# Fitting a Small Helical Binder to a Greasy Helix with Polar Edges

The target is a LacI/GalR-like sensor domain from a bacterium, a member of a family of regulators that respond to small molecules. The chosen site poses a mixed chemical problem. Its center is a helix face rich in leucine (Leu144, Leu151, Leu155, Leu156, Leu159), with Ala147 and Cys152 among them and the charged Glu145, Glu149 and Arg158 close by. Around it lie a strand with His8, Asp9 and Val10, and loops carrying Pro37, Phe39, Leu40, Asn41 and Leu71. A binder must cover the grease without stranding the polar groups.

Structures and outcomes alike are computed here, not measured, so real binding may differ.

Target sequence: MFTPHPLHDVDHEHLIYHSTQRFLEAGHRRIAIMNPPEFLNYTGLRLRGYRRVFADAGLQVDPDLIHNSALSFETGCESMNRFLKLDSPPTAFIAPGVSSALGMLNALQNANLQLGVDVGLIAFEGTRFLGFNSPGISAYHASLEEAGEQLCSLLLRRLGGEPAMALQRVKNAEYRDRGSG

The 72-residue binder meets this site with its second and third helices and the loop between them. Each mutant is compared with the template, the best design so far, and replaces it only if predicted to bind better.

Starting binder, the first template: MSEVDKLLDEYLDIIKEAAKNKDDKLAKVLKEFLYSITGTSYINDGEDYEADVLILKYAVKAAKKLIKLRNQ

A model of the two together, with the target as the first chain:
């Protein structure tokens, strides 16, 4: 999708499609996703990726497995507790970012569920922090330092006269397997 | 005042400086770039304050470099 300004971002639909697909291929059927609020520019793209996996598989989406909320450690905890209270709890979870993923992990630990054994969790990260946890959290990774450098490059090219339409960069995030996916 | 607020103020001051120097192209591009900064997924990860600070530090550094080059 193009914007009226220079853009550097990850392919949010792609990362969620493949997160959801990985869980399906691993034998999970009830896969929960926590998302940011709908007013953020990438929430719709993430939900499209999620829904497309189920559509491609001929499966229906359970709306109780989708939770849009502000992003924080606390809302990650709340979102996970909400999923765990369902009559048929999911066994796989997609977190929208680092803070929420850590909150979701905390709730799993409080419920005595072992990540990578009892349940799966895949997150999105801009840093390597999820790799330093014990247990580690599998994540799609896109470097914040690279993003900053690329945004500055786009600014220079824009000032040099290149149109914003020519300055649209969308990249795939890279999967980091840390045992929870 | 948060680090994010301080960095945003610094960025806005550079836009004001470009306008005072009558560099309307630089001022316009820097204003446009604010949408590129705030629209990226790395900044909008909720309570990931370090990511917001890091991206804004890069933006301020680039803006400072540009205004210095354009004032030569």

## Asp45Phe

Binder Asp45 sits in the loop, just grazing the target's Tyr42 and Leu71. Does changing it to phenylalanine affect how the binder is predicted to bind?

It seems to: predicted binding improves, and the mutant becomes the template. Phe45 now brushes the target's Phe39 and Leu40. The contact is light, but an aromatic ring probably suits these greasy neighbors better than a charged acid does.

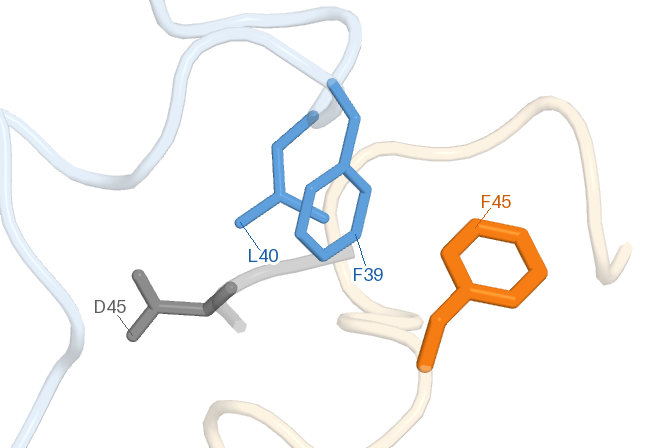
Asp45Phe in close-up, the old binder laid onto the new pose, with the old side chain gray, the new one orange, and target Phe39 and Leu40 blue. The close-ups each come from a single predicted structure, whose polar contacts are dashed; some don't hold up in repeat predictions, and the text doesn't count them.

## Lys25Phe/Ile37Val/Thr40Ser

On helix 2, Lys25 lies against the target's Leu159 and hydrogen-bonds to its backbone, while Ile37 has no steady target contact. In the loop, Thr40 hydrogen-bonds to the backbone of target His8. Does the triple mutant retain, exceed or fall short of the template's predicted binding?

It exceeds it by a large margin and is the new template. Phe25 keeps the contact with Leu159 but gives up the hydrogen bond. Val37 still touches nothing steadily, and Ser40 only skims His8, Asp9 and Asn41. Binder Tyr42 gains a hydrogen bond to His8. An aromatic ring against a leucine is a plausible benefit, but the three changes come together and cannot be ranked.

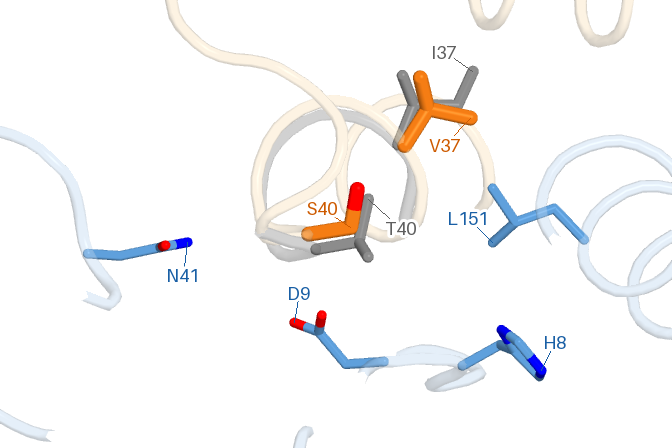
Thr40Ser and Ile37Val in close-up, with target His8, Asp9, Asn41 and Leu151 drawn.

## Tyr58Ala

Tyr58, on helix 3, lies across the target's Glu145, Gly148, Glu149 and Cys152. What would you expect alanine here to do to the strength of binding, if anything?

Weaken it, and greatly, according to the prediction; the template stays. Ala58 has no steady contact with the target, and binder Glu32 also loses its contact with Arg158. The likely reason is size: alanine is too small to replace the ring.

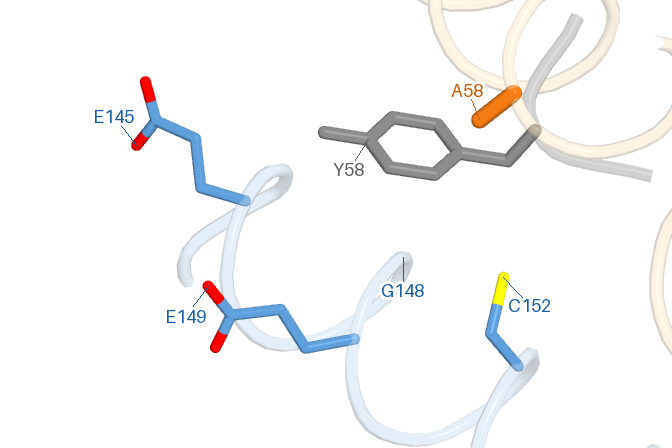
Tyr58Ala in close-up, with target Glu145, Gly148, Glu149 and Cys152 drawn.

## Tyr58Leu

Now the same tyrosine, with the same four target neighbors, becomes leucine, which is greasy and much larger than alanine. Is the mutant a better binder, a worse one, or equivalent?

A much worse binder, by prediction, so the template is unchanged. Leu58 still touches Gly148 and Cys152 but no longer reaches Glu145 or Glu149. Grease alone does not seem to be enough; leucine has neither the ring nor the hydroxyl of tyrosine.

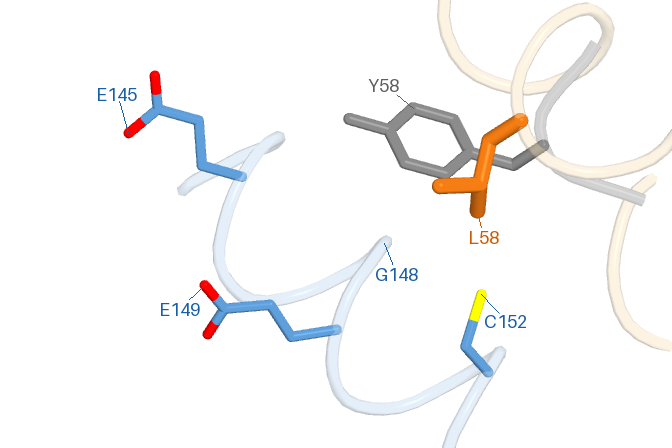
Tyr58Leu in close-up, with target Glu145, Gly148, Glu149 and Cys152 drawn.

## Gly39Ser/Glu47Leu

Gly39, at the end of helix 2, hydrogen-bonds through its backbone to target Asn41. Glu47, in the loop, touches Pro37, Phe39, Leu40, Ala70 and Leu71 of the target and hydrogen-bonds to the backbone of Leu71. Weaker or stronger: the binder with both changes?

Much weaker, the model predicts, and the template holds. Ser39 keeps the backbone hydrogen bond. Leu47 keeps most of the greasy contacts but loses the hydrogen bond to Leu71, which a leucine side chain cannot make. That loss is the likelier culprit, though this pair cannot prove it.

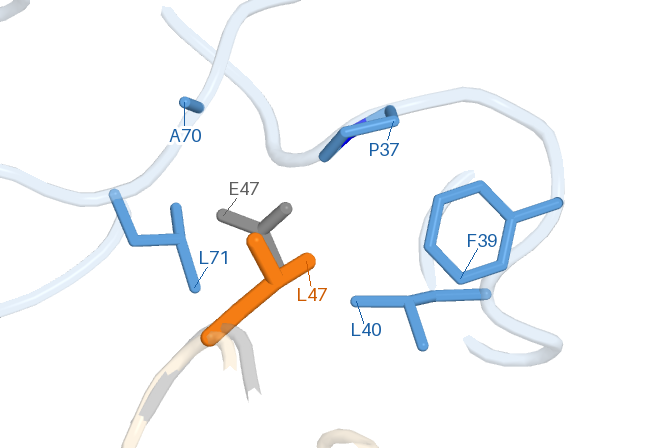
Glu47Leu in close-up, with target Pro37, Phe39, Leu40, Ala70 and Leu71 drawn.

## Glu47Leu

Here Gly39 is left alone, and only Glu47, with its loop contacts and its hydrogen bond to Leu71, is changed. What does leucine by itself do to affinity for the target?

It lowers it greatly, by prediction, and the template remains. Leu47 now touches only Leu71, and Gly39 loses its backbone hydrogen bond to Asn41. This single change is enough for a large drop, which supports the idea that the site wants a polar partner here.

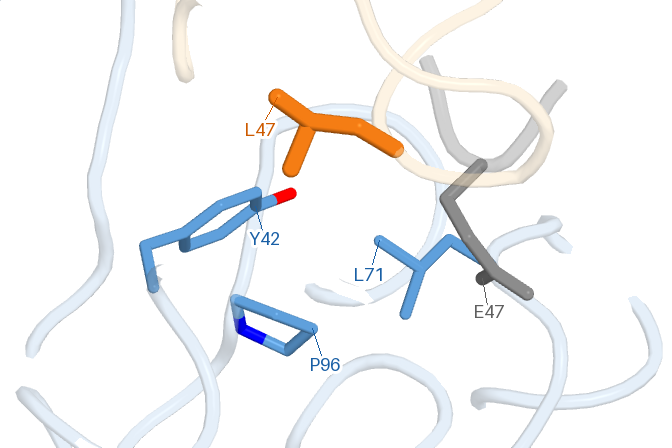
Glu47Leu in close-up, the old binder laid onto the new pose, with target Tyr42, Leu71 and Pro96 drawn.

## Phe25Ala/Leu26Met/Phe33His

All three residues are on helix 2. Phe25 and Leu26 touch the target's Leu159, and Phe33 lies against Leu151 and Leu155. Does this mutant affect how the binder is predicted to bind?

It seems to: binding is predicted to weaken, and the template stays. Ala25 loses Leu159, while Met26 and His33 keep their leucine contacts. The shortened side chain at 25 and the more polar ring at 33 may both cost something, but the trio does not say how much each matters.

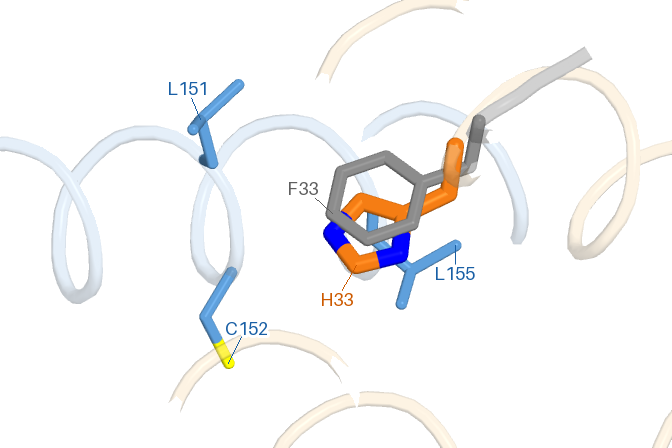
Phe33His in close-up, with target Leu151, Cys152 and Leu155 drawn.

## Leu30Met/Tyr58Lys

Leu30, on helix 2, touches target Leu155. Tyr58 again covers Glu145, Gly148, Glu149 and Cys152, and a lysine there might in principle pair with the two acids. Does the mutant retain, exceed or fall short of the template's predicted binding?

It falls far short, so nothing is carried forward. Met30 keeps Leu155, but Lys58 touches only Gly148, with no salt bridge to either glutamate. Losing the tyrosine's broad contact is the probable cause, given how its other replacements fare.

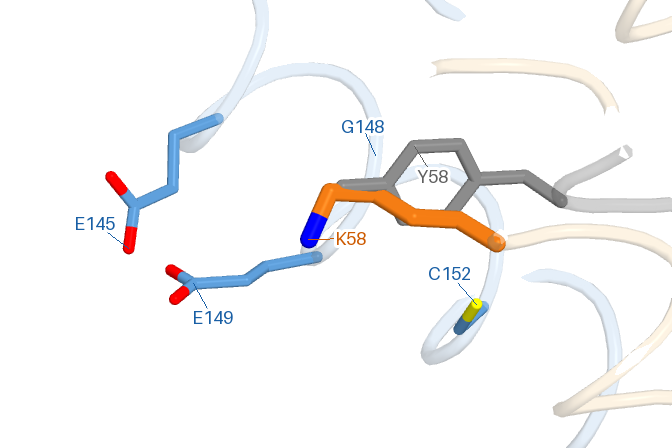
Tyr58Lys in close-up, with target Glu145, Gly148, Glu149 and Cys152 drawn.

## Phe25Leu/Tyr42Thr

Phe25 rests on target Leu159. In the loop, binder Tyr42 hydrogen-bonds to His8 and touches His8, Asp9, Val10, Leu144 and Ala147. What would you expect the two changes to do to the strength of binding?

Weaken it a great deal, the model predicts; the template stands. Leu25 still reaches Leu159. Thr42 hydrogen-bonds to Asp9 through its own backbone and to the backbone of Val10 through its side chain, yet of the old contacts it keeps only Ala147. The small threonine probably cannot fill the tyrosine's place, although the pair is not separated.

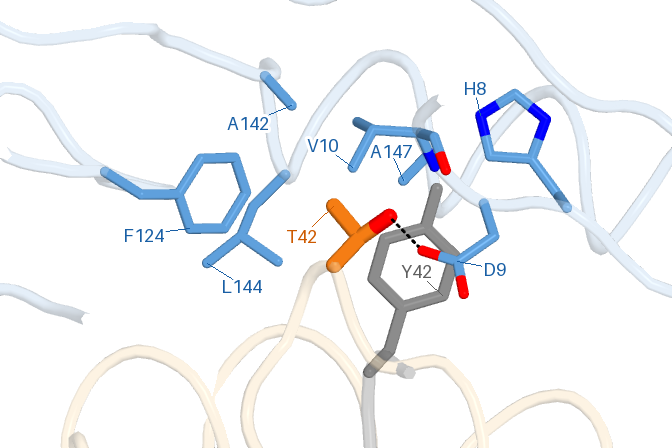
Tyr42Thr in close-up, with target His8, Asp9, Val10, Phe124, Ala142, Leu144 and Ala147 drawn.

## Phe25Leu/Phe33Tyr

Leucine at 25, against Leu159, is now combined with tyrosine at 33, where phenylalanine touches Leu151 and Leu155. Better binder, worse binder, or equivalent?

Much worse, by prediction, and the template is kept. The local contacts do not explain why: Leu25 holds Leu159, and Tyr33 keeps both leucines and adds a hydrogen bond to the backbone of Cys152. Farther away, Gly39 loses its hydrogen bond to Asn41, but whether that is cause or consequence is unclear.

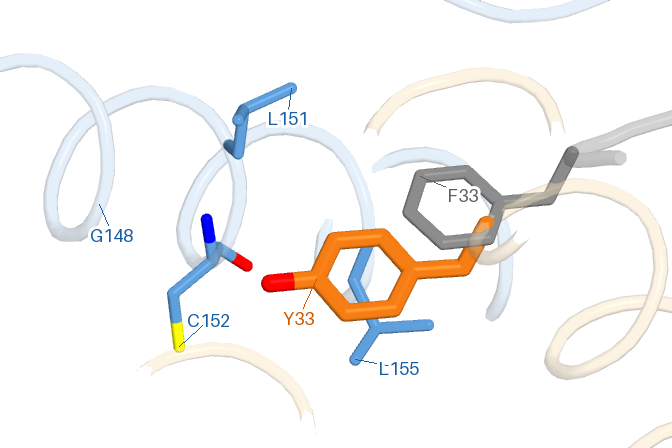
Phe33Tyr in close-up, with target Gly148, Leu151, Cys152 and Leu155 drawn.

## Lys28Tyr/Gly39Gln/Phe45Leu

Lys28, on helix 2, sits near the target's Arg158, like charge beside like. Gly39 makes its backbone hydrogen bond to Asn41, and Phe45 grazes Phe39 and Leu40. Is the binder with all three changes weaker or stronger?

Much weaker, the prediction says, so the template does not move. Yet Tyr28 lightly meets Arg158, Gln39 touches His5 and hydrogen-bonds to Asn41, and Leu45 rests on Leu40. The visible cost is at binder Glu47, which loses Pro37, Phe39 and Leu40. That may be what matters, but no single change can be blamed.

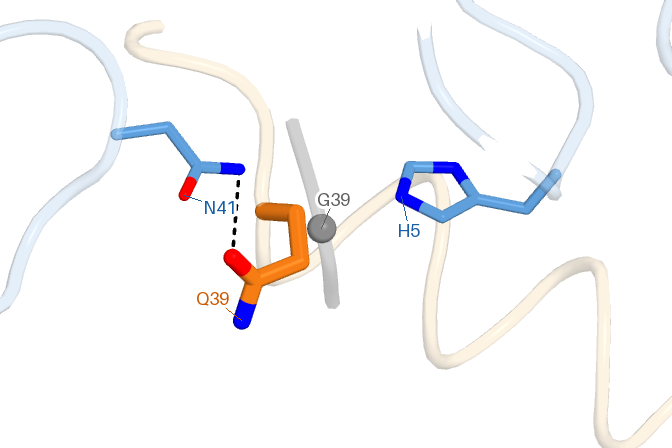
Gly39Gln in close-up, with target His5 and Asn41 drawn.

## Gly39Asn/Glu47Arg

Gly39 and its backbone hydrogen bond to Asn41 are changed again, along with Glu47, which touches the Pro37 to Leu71 surface and hydrogen-bonds to the Leu71 backbone. What does the pair do to affinity?

It lowers it greatly in the model, and the template stays. Asn39 only skims His5 and Asp9, and Arg47 only Leu71 and Ser99. Arginine is polar but larger and oppositely charged, so it is probably a poor stand-in for glutamate.

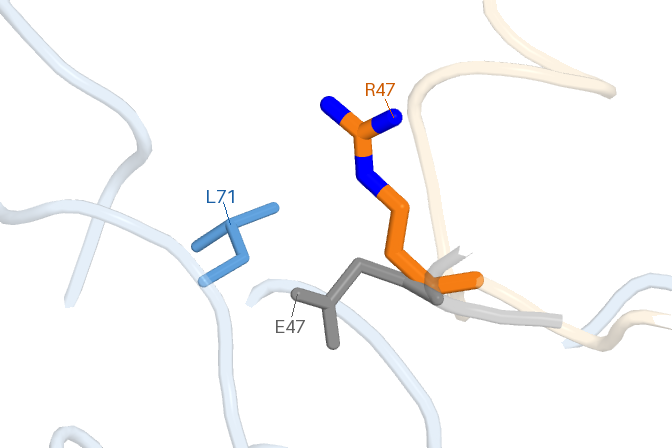
Glu47Arg in close-up, the old binder laid onto the new pose, with target Leu71 drawn.

## Leu54Tyr

Leu54, on helix 3, touches the target's Leu144 and Glu145. Does tyrosine here affect how the binder is predicted to bind?

It seems to: predicted binding weakens greatly, and the template is retained. Tyr54 touches the same two residues, but elsewhere Leu30 loses Leu155, Tyr58 loses Glu145 and Arg70 loses Leu159. The bulkier side chain may crowd the interface.

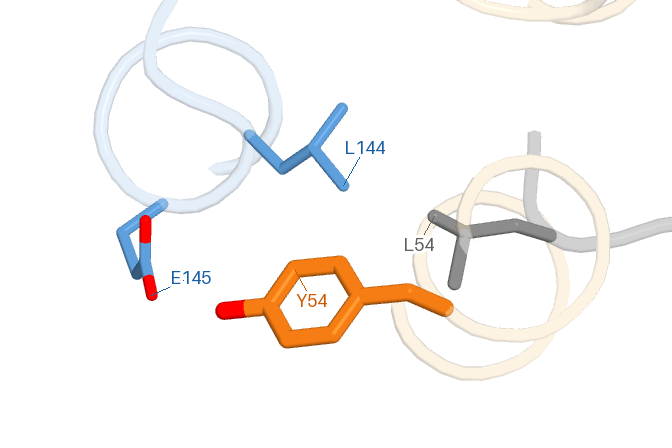
Leu54Tyr in close-up, with target Leu144 and Glu145 drawn.

## Leu30Ala/Ala62Phe/Leu66Thr

Three positions over the greasy helix change at once: Leu30 touches Leu155, Ala62 touches Cys152, and Leu66 touches Leu155, Leu156 and Leu159. Does the mutant retain, exceed or fall short of the template's binding?

It is predicted to fall far short, leaving the template in place. The model cannot settle on a placement for the mutant, so there are no new contacts to interpret. Two side chains shrink and one grows, which may spoil the fit, but their shares are unknown.

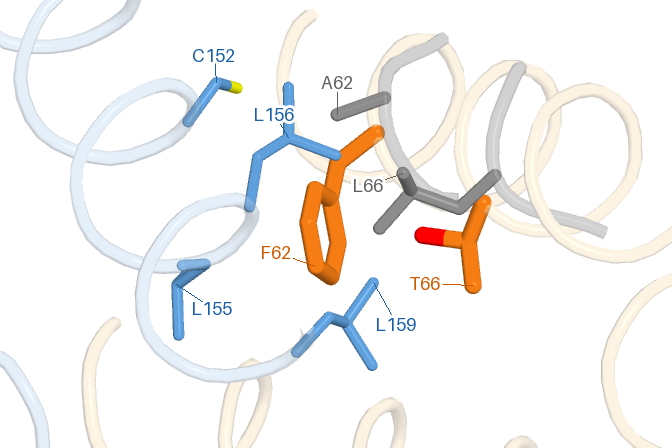
Ala62Phe and Leu66Thr in close-up, with target Cys152, Leu155, Leu156 and Leu159 drawn.

## Val29Thr/Phe33Leu/Tyr58Phe

Val29 touches Arg158 and Leu159, Phe33 touches Leu151 and Leu155, and Tyr58 covers its usual four residues. Phenylalanine at 58 keeps the ring and drops only the hydroxyl. What would you expect of binding strength?

It probably weakens, and by a lot, according to the model; the template survives. Again no placement is reliable enough to read contacts from. The result cannot show whether the missing hydroxyl, the lost ring at 33 or the threonine at 29 is to blame.

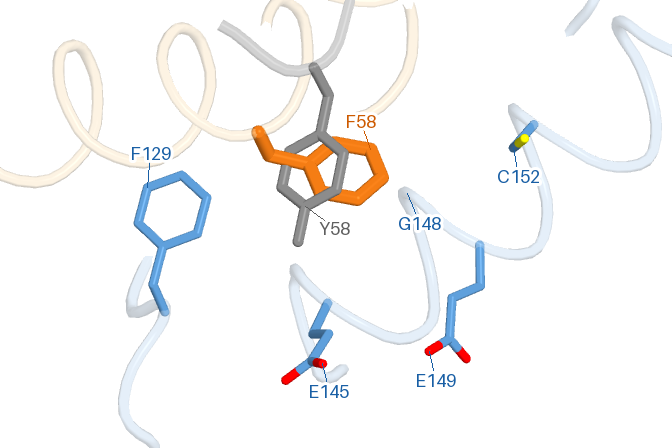
Tyr58Phe in close-up, with target Phe129, Glu145, Gly148, Glu149 and Cys152 drawn.

## Ser41Phe/Phe45Glu

In the loop, Ser41 hydrogen-bonds to Asp9 through its backbone and to Asp9 and His12 through its side chain, and it touches His12 and the target's Tyr42. Phe45 grazes Phe39 and Leu40. Better binder, worse binder, or equivalent?

A much worse binder, by prediction, so the template remains. The whole binder shifts. Phe41 merely skims the target's Tyr42, and Glu45 touches Leu71. A phenylalanine side chain cannot make serine's hydrogen bonds, a likely part of the loss, though Glu45 may contribute.

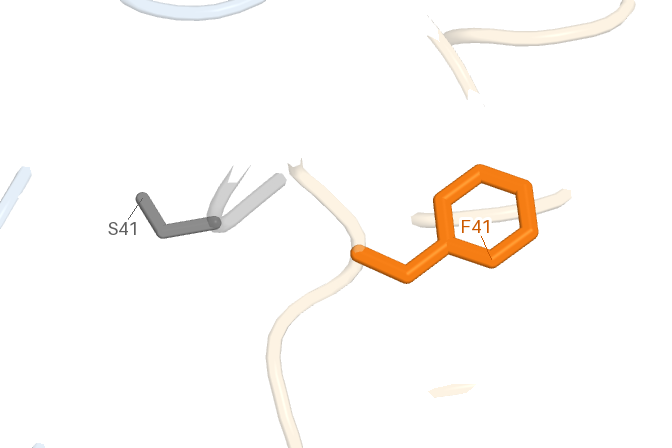
Ser41Phe in close-up, the old binder laid onto the new pose, with no target residue close enough to be drawn.

## Leu66Ala/Leu69Ile

Both residues are on helix 3. Leu66 touches the target's Leu155, Leu156 and Leu159, while Leu69 has no steady contact. Weaker or stronger: the binder with these two changes?

Stronger, the model predicts, and the mutant becomes the template. The contacts do not explain it. Ala66 only grazes the three leucines, Ile69 lightly meets Leu156, Lys65 gains contact with Leu156, and Leu26 loses Leu159.

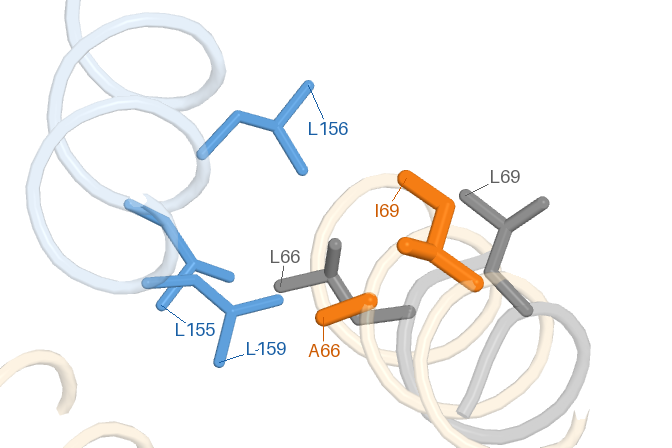
Leu66Ala and Leu69Ile in close-up, with target Leu155, Leu156 and Leu159 drawn.

## The design that stands at the end

The last template is the best design overall, predicted to bind far better than the starting binder. It carries Lys25Phe, Ile37Val, Thr40Ser, Asp45Phe, Leu66Ala and Leu69Ile.

Final binder: MSEVDKLLDEYLDIIKEAAKNKDDFLAKVLKEFLYSVTGSSYINFGEDYEADVLILKYAVKAAKKAIKIRNQ

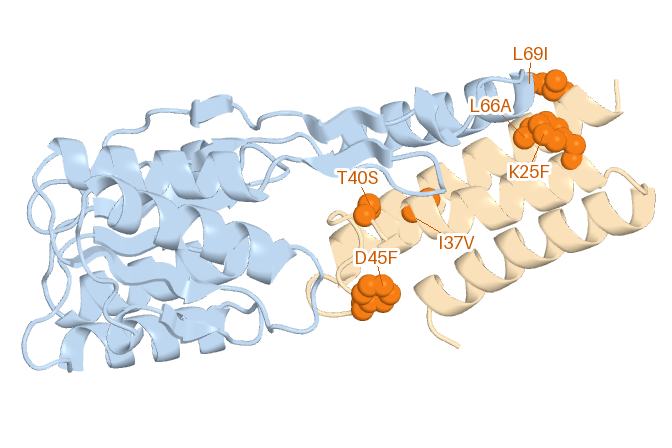
The whole final complex, target pale blue and binder pale orange, with the side chains that differ from the start as orange spheres.

## What this target wants from a binder

The predictions favor a tyrosine at 58, set over Glu145, Gly148, Glu149 and Cys152. Alanine and leucine each fail there alone, and lysine and phenylalanine fail in company. They equally favor glutamate at 47, touching the loops and hydrogen-bonding to Leu71: leucine fails alone, and arginine fails alongside another change. Position 54 wants leucine rather than the bulkier tyrosine.

Other lessons are less certain. Phenylalanine at 45 helps by itself, while leucine and glutamate there appear only in losing combinations. Phenylalanine at 25 and 33, facing the leucines, also looks worth keeping, as do Gly39, Ser41 and Tyr42, but their replacements were never tested alone. Alanine at 66 is favored together with isoleucine at 69, a reminder that more contact does not always mean a better prediction.

What to avoid, then, is trading away the polar side chains that serve the site's edges, or adding bulk where the helices already fit. New contacts are weak evidence by themselves: several mutants gain them and are still predicted to bind much worse.